The target was a colicin immunity protein/pyocin immunity protein from Betaproteobacteria, possibly a single domain of it: MNYLTYEAYLDEVTTLLTELYDLDDDAAIKLVMDAQEAEYFSPHDDHEEMRTLERAKEDAVALYQAKQNRNQTQHKQQLRVKGKKRT

The starting binder was this nanobody, numbered sequentially along the chain: EVQLVESGGGLVQPGGSLRLSCAASGVDLSDFRAGWFRQAPGKGREFVATHKRYGNIVRTNYADSVKGRFTISRDNAGNSVYLQMNSLRAEDTAVYYCLFQKFSFGGGVTLYRYWGQGTQVTVSS

The site was mostly helical. An acidic stretch of the target (Asp11, Glu12, Glu19) met the binder's CDR1 and CDR2, while two hydrophobic patches lay under CDR2 (target Leu4, Ala8, Leu53) and CDR3 (target Leu10, Ile29, Val32, Met33). All structures and binding effects below were computed, not measured.

Round 1 tried F32M+Y54F, and predicted binding was stronger. Binder Phe54 gave up the tyrosine's hydrogen bond to target Glu12 but still rested against Leu4, Glu12 and Leu53, suggesting that the hydroxyl was dispensable. Binder residue 32 had no stable contact before or after, though an indirect effect was possible. This design became the template, the running best on which later mutations were made.

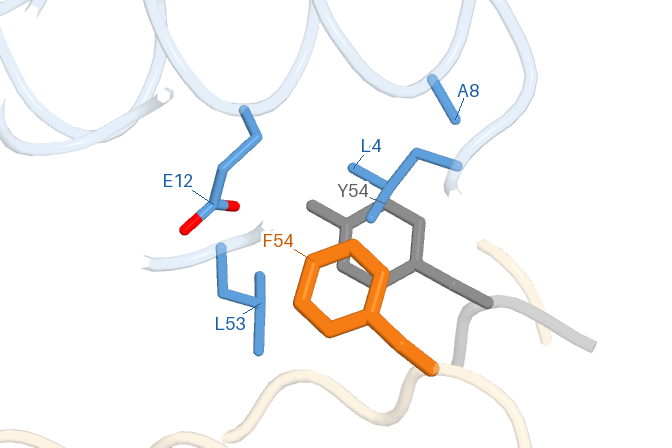
Y54F beside target Leu4, Ala8, Glu12 and Leu53, with the old side chain gray, the new one orange and target residues blue. The close-ups each come from a single predicted structure, whose polar contacts are dashed; the description keeps to bonds found in a majority of the models.

In round 2, F54H+S104D+F105G was predicted to be severely damaging. Glycine removed the binder ring that had covered target Leu10, Asp11, Thr14 and Val32, and the new Asp104 put a negative charge near target Glu7. Binder His54 also lost contact with target Glu12. Lost hydrophobic burial and charge repulsion were both plausible causes.

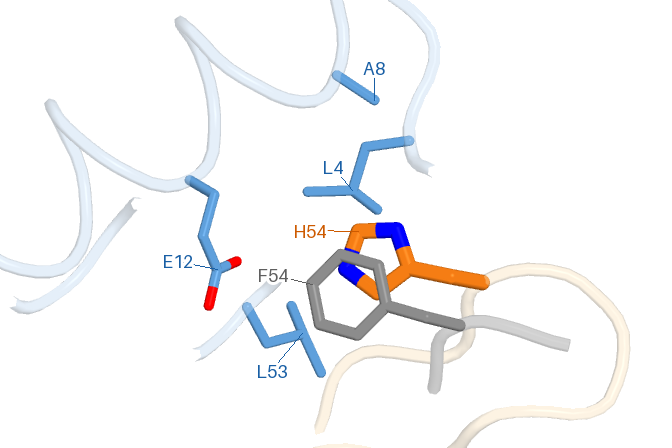
F54H with target Leu4, Ala8, Glu12 and Leu53.

Round 3, R59K+F103R, was expected to give a much weaker binder. In the template, Arg59 formed salt bridges with target Glu12 and Glu19, and Phe103 lay across target Asp11, Thr14, Asp25 and Ile29. The mutant could not be placed reliably, so its contacts were unknown.

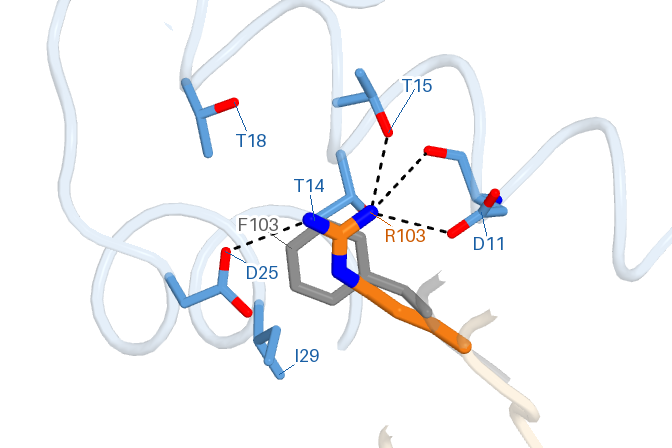
F103R with target Asp11, Thr14, Asp25 and Ile29.

F54Y+S104D, in round 4, was predicted to be tolerated, with no clear change. The hydrogen bond to target Glu12 returned, but binder Lys52 lost its salt bridges to target Asp11 and Glu12, and the new Asp104 made no lasting contact. The template stayed, and S104D now looked a less likely culprit for round 2.

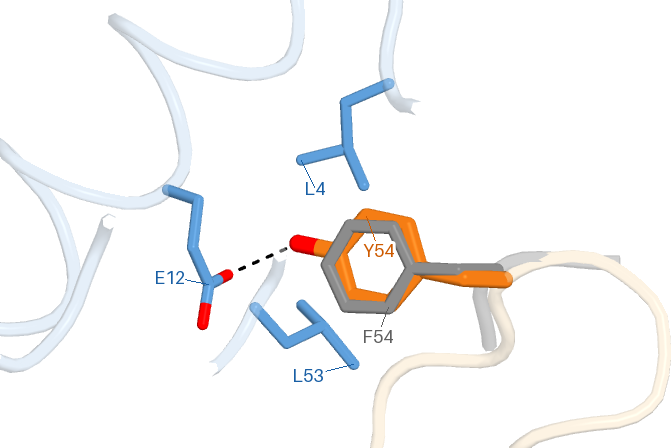
F54Y with target Leu4, Glu12 and Leu53.

Round 5 introduced R33Y+T110S+L111V, which was predicted to be advantageous. Binder Arg33 had paired with target Glu19, whereas Tyr33 lay along Asp11, Glu12 and Thr15 and hydrogen-bonded to Glu12. A tyrosine offers both a broad face and a donor, which may have outweighed losing that pair and binder Lys52's salt bridges. Binder Ser110 made no stable contact, and Val111 only grazed the target. All three mutations entered the template.

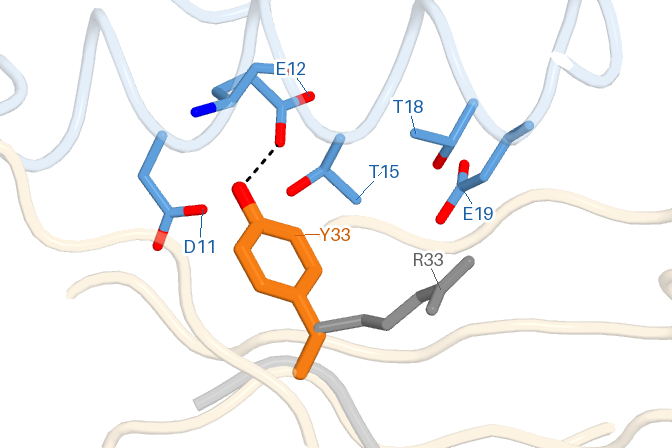
R33Y with target Asp11, Glu12, Thr15 and Glu19.

With Y33H+K102I in round 6, predicted binding was weaker. The smaller His33 hydrogen-bonded to target Asp11 but lacked the tyrosine's packing, and binder Arg59 lost both salt bridges. Binder residue 102 only brushed the target either way, which pointed toward the histidine.

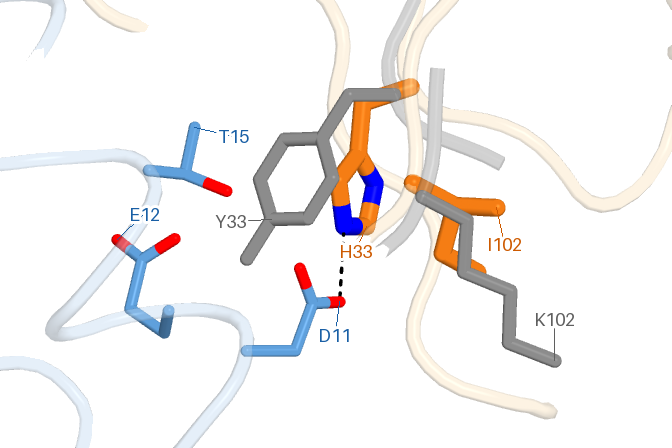
Y33H+K102I with target Asp11, Glu12 and Thr15.

Round 7 tested Y33R+I57W, expected to be a weaker binder. Arg33 recovered its salt bridge to target Glu19 at the expense of the tyrosine's contacts with Asp11 and Glu12. Binder Trp57 reached beyond target Asn2 to Leu4 and Leu53. Extra ion pairs and packing apparently did not make up for the tyrosine, although the tryptophan could have carried its own cost.

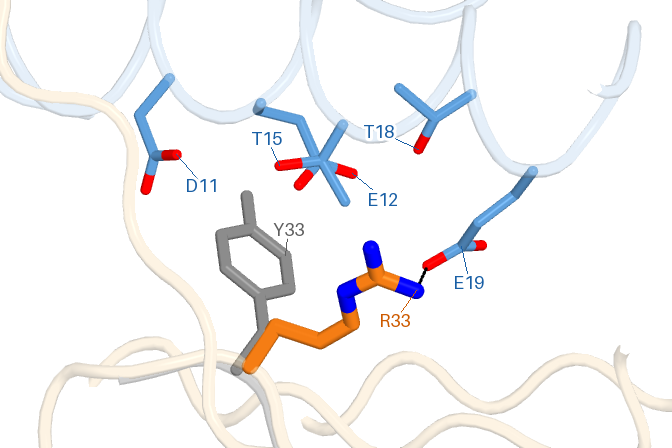
Y33R with target Asp11, Glu12, Thr15 and Glu19.

For T50I+R59Q+F103V in round 8, predicted binding was far weaker. No trustworthy model of the complex emerged. Chemically, the mutations removed a hydroxyl from a residue hydrogen-bonded to target Glu19, the charge that paired with target Glu12 and Glu19, and a well-packed CDR3 ring.

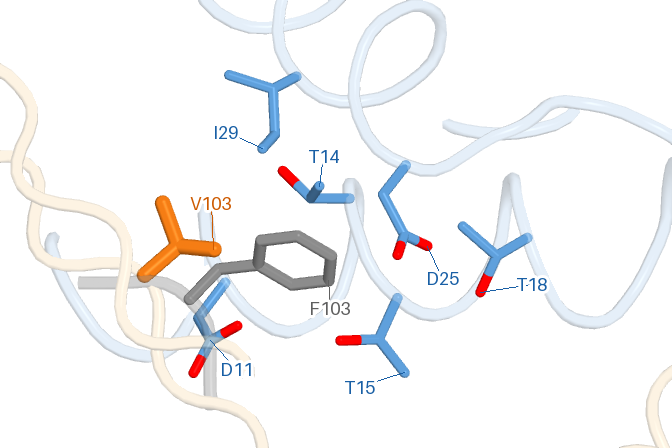
F103V with target Asp11, Thr14, Asp25 and Ile29.

Round 9 brought F54H+K102E+V109Y and was predicted to be damaging. Binder His54 shifted from target Glu12 and Leu53 toward Met1 and Thr5, while the new Glu102 sat near the like charge of target Asp11. Either could have hurt. Binder Tyr109 kept the valine's partners, target Ile29 and Met33.

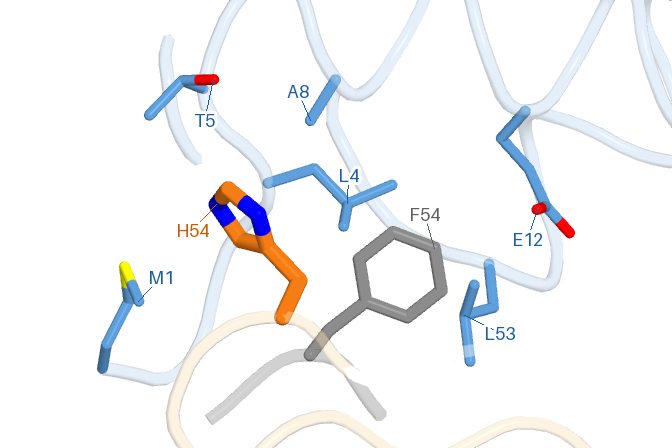
F54H with target Met1, Leu4, Thr5, Ala8, Glu12 and Leu53.

In round 10, Y33W+F103Y+V109D gave weaker predicted binding. Binder Trp33 retained only target Thr15, and Asp109 let go of target Ile29 and Met33, a nonpolar surface poorly suited to a carboxylate. Binder Tyr103 kept most of the phenylalanine's contacts and added a hydrogen bond to target Asp25, so it seemed the mildest of the three.

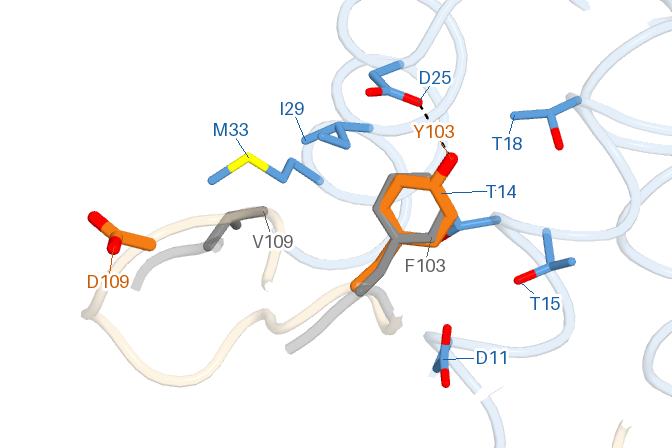
F103Y+V109D with target Asp11, Thr14, Asp25, Ile29 and Met33.

I57M+F103L, in round 11, was predicted to be highly damaging. Binder Met57 touched target Asn2 just as isoleucine had. Leu103, however, kept only target Thr14 from the ring's broad footprint and lost the backbone hydrogen bond to Asp11. Binder Tyr33 also shifted its hydrogen bond from target Glu12 to Glu19. Hydrophobicity alone appeared insufficient at 103.

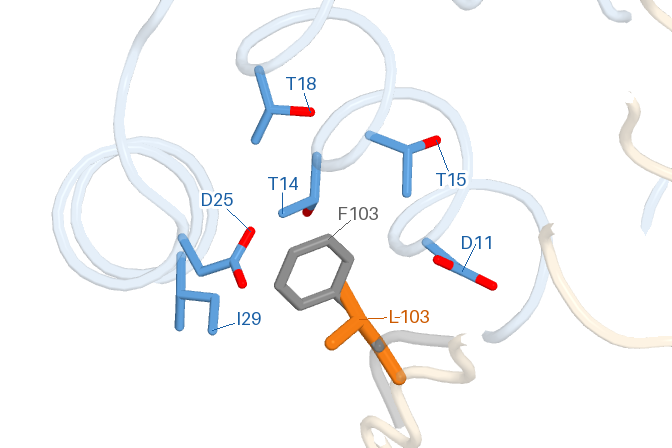
F103L with target Asp11, Thr14, Thr15, Thr18, Asp25 and Ile29.

Round 12 combined F54Y+R59W+F103T, giving what was expected to be a far weaker binder. Thr103 held the backbone hydrogen bond to target Asp11 but packed only against Ile29. Binder Trp59 hydrogen-bonded to target Glu12 but could not replace the arginine's salt bridges, and Tyr54 moved from target Leu53 toward Thr5. Both the lost ring and the lost charge probably mattered.

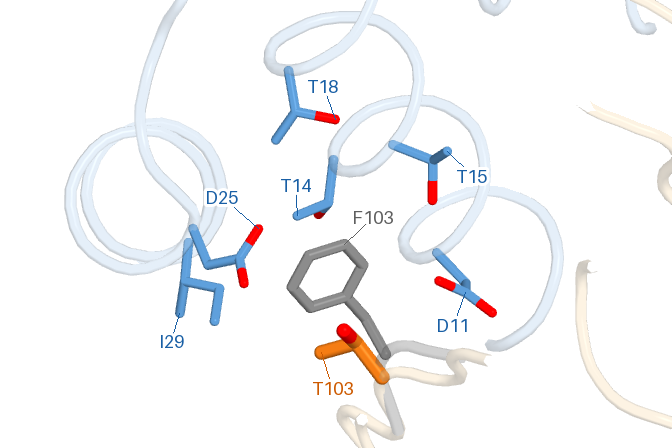
F103T with target Asp11, Thr14, Asp25 and Ile29.

After I57R+K102V in round 13, predicted binding was weaker. Binder Arg57 left target Asn2 for Leu53 and a salt bridge with target Glu54, and Val102 settled against target Asp11. These gains did not explain the result, but binder Tyr33 losing its hydrogen bond to target Glu12 and its packing against Asp11 might have.

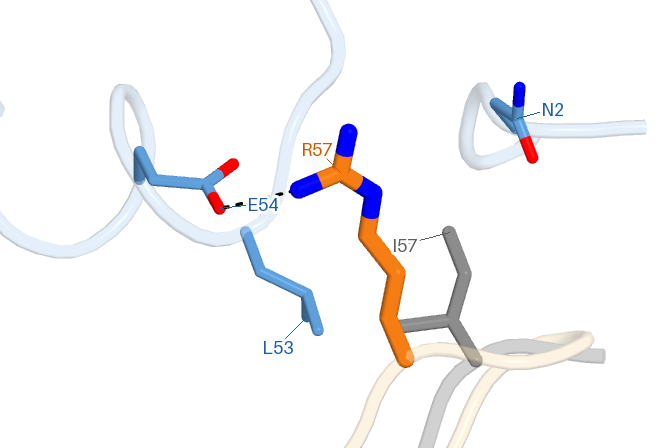
I57R with target Asn2, Leu53 and Glu54.

Round 14 tried R53N+F54W, expected to be a stronger binder. Trp54 covered target Leu4, Ala8 and Leu53 and no longer leaned on Glu12, while binder Ile57 gained target Tyr3. The larger ring plausibly fitted this hydrophobic patch better. Binder residue 53 had no stable contact in either form, but its contribution was not isolated. Both mutations joined the template.

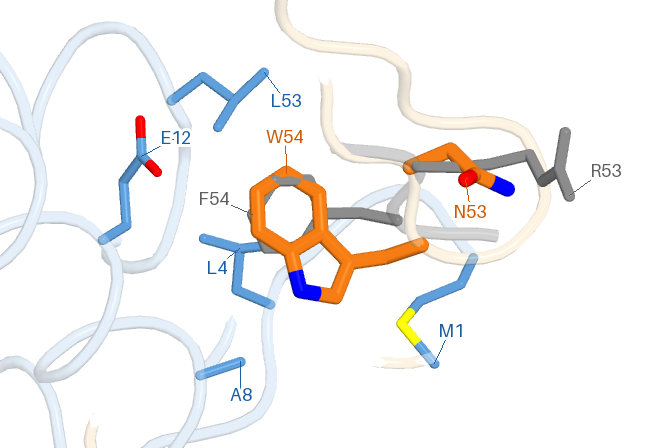
R53N+F54W with target Met1, Leu4, Ala8, Glu12 and Leu53.

In round 15, Y33R+W54Y was predicted to be very damaging. Restoring these two starting residues brought back Arg33's salt bridge to target Glu19 and Tyr54's hydrogen bond to target Glu12. Those polar contacts seemed a poor exchange for the tryptophan's bulk and Tyr33's hold on target Asp11 and Glu12.

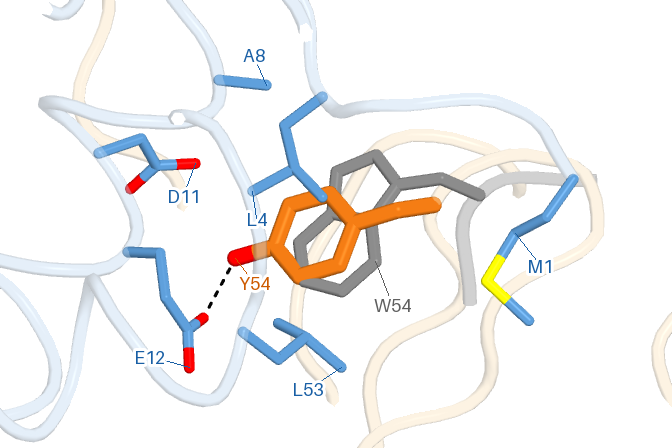
W54Y with target Leu4, Ala8, Glu12 and Leu53.

Round 16 made Y33H+W54L+R59L, and predicted binding was much weaker. Binder His33 contacted only target Asp11, and Leu54 only target Leu4. Binder Leu59 stayed on target Leu53 but had no charge to offer the glutamates. Binder Lys52 picked up salt bridges to target Glu12 and Glu19, apparently without compensating.

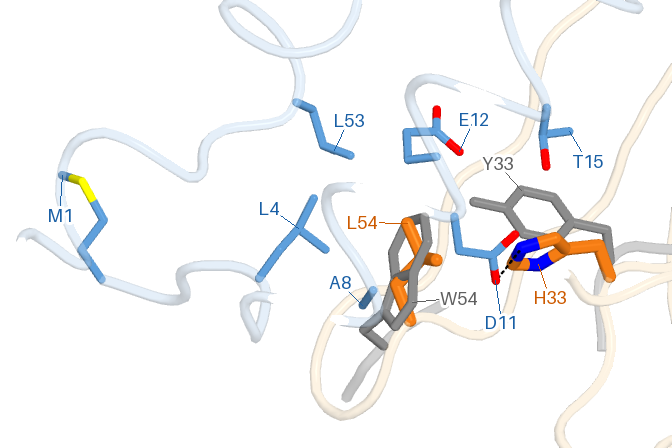
Y33H+W54L with target Leu4, Ala8, Asp11, Glu12, Thr15 and Leu53.

The best design was the round 14 template, which carried F32M+R33Y+R53N+Y54W+T110S+L111V and was predicted to bind far more strongly than the start: EVQLVESGGGLVQPGGSLRLSCAASGVDLSDMYAGWFRQAPGKGREFVATHKNWGNIVRTNYADSVKGRFTISRDNAGNSVYLQMNSLRAEDTAVYYCLFQKFSFGGGVSVYRYWGQGTQVTVSS

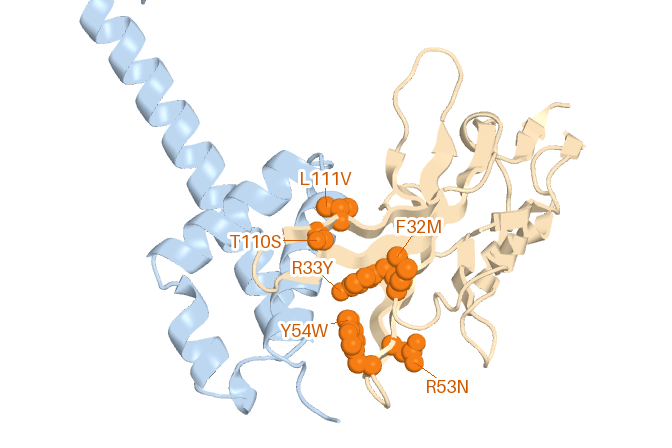
The whole final complex, with the target pale blue, the binder pale orange and side chains that differ from the start as orange spheres.

Overall, the predictions favored three aromatic anchors on the binder: tyrosine at 33 to pack along the acidic helix and hydrogen-bond to target Glu12, tryptophan at 54 over target Leu4, Ala8 and Leu53, and phenylalanine at 103 spanning target Asp11, Thr14, Thr18, Asp25 and Ile29. They also favored keeping binder Phe105 and Val109 on the hydrophobic patch around target Val32 and Met33, and binder Arg59 between target Glu12 and Glu19. In support, binder Thr50 and Asn61 hydrogen-bonded to target Glu19, and Arg113 paired with target Asp25. Since mutations always came in groups, these individual preferences were inferences.

The predictions went against designs that shrank the anchors, replaced binder Arg59, or put acids at binder positions 102 or 109. Despite the target's acidity, extra salt bridges were a poor guide: those from binder Lys52 repeatedly appeared in designs with weaker predicted binding.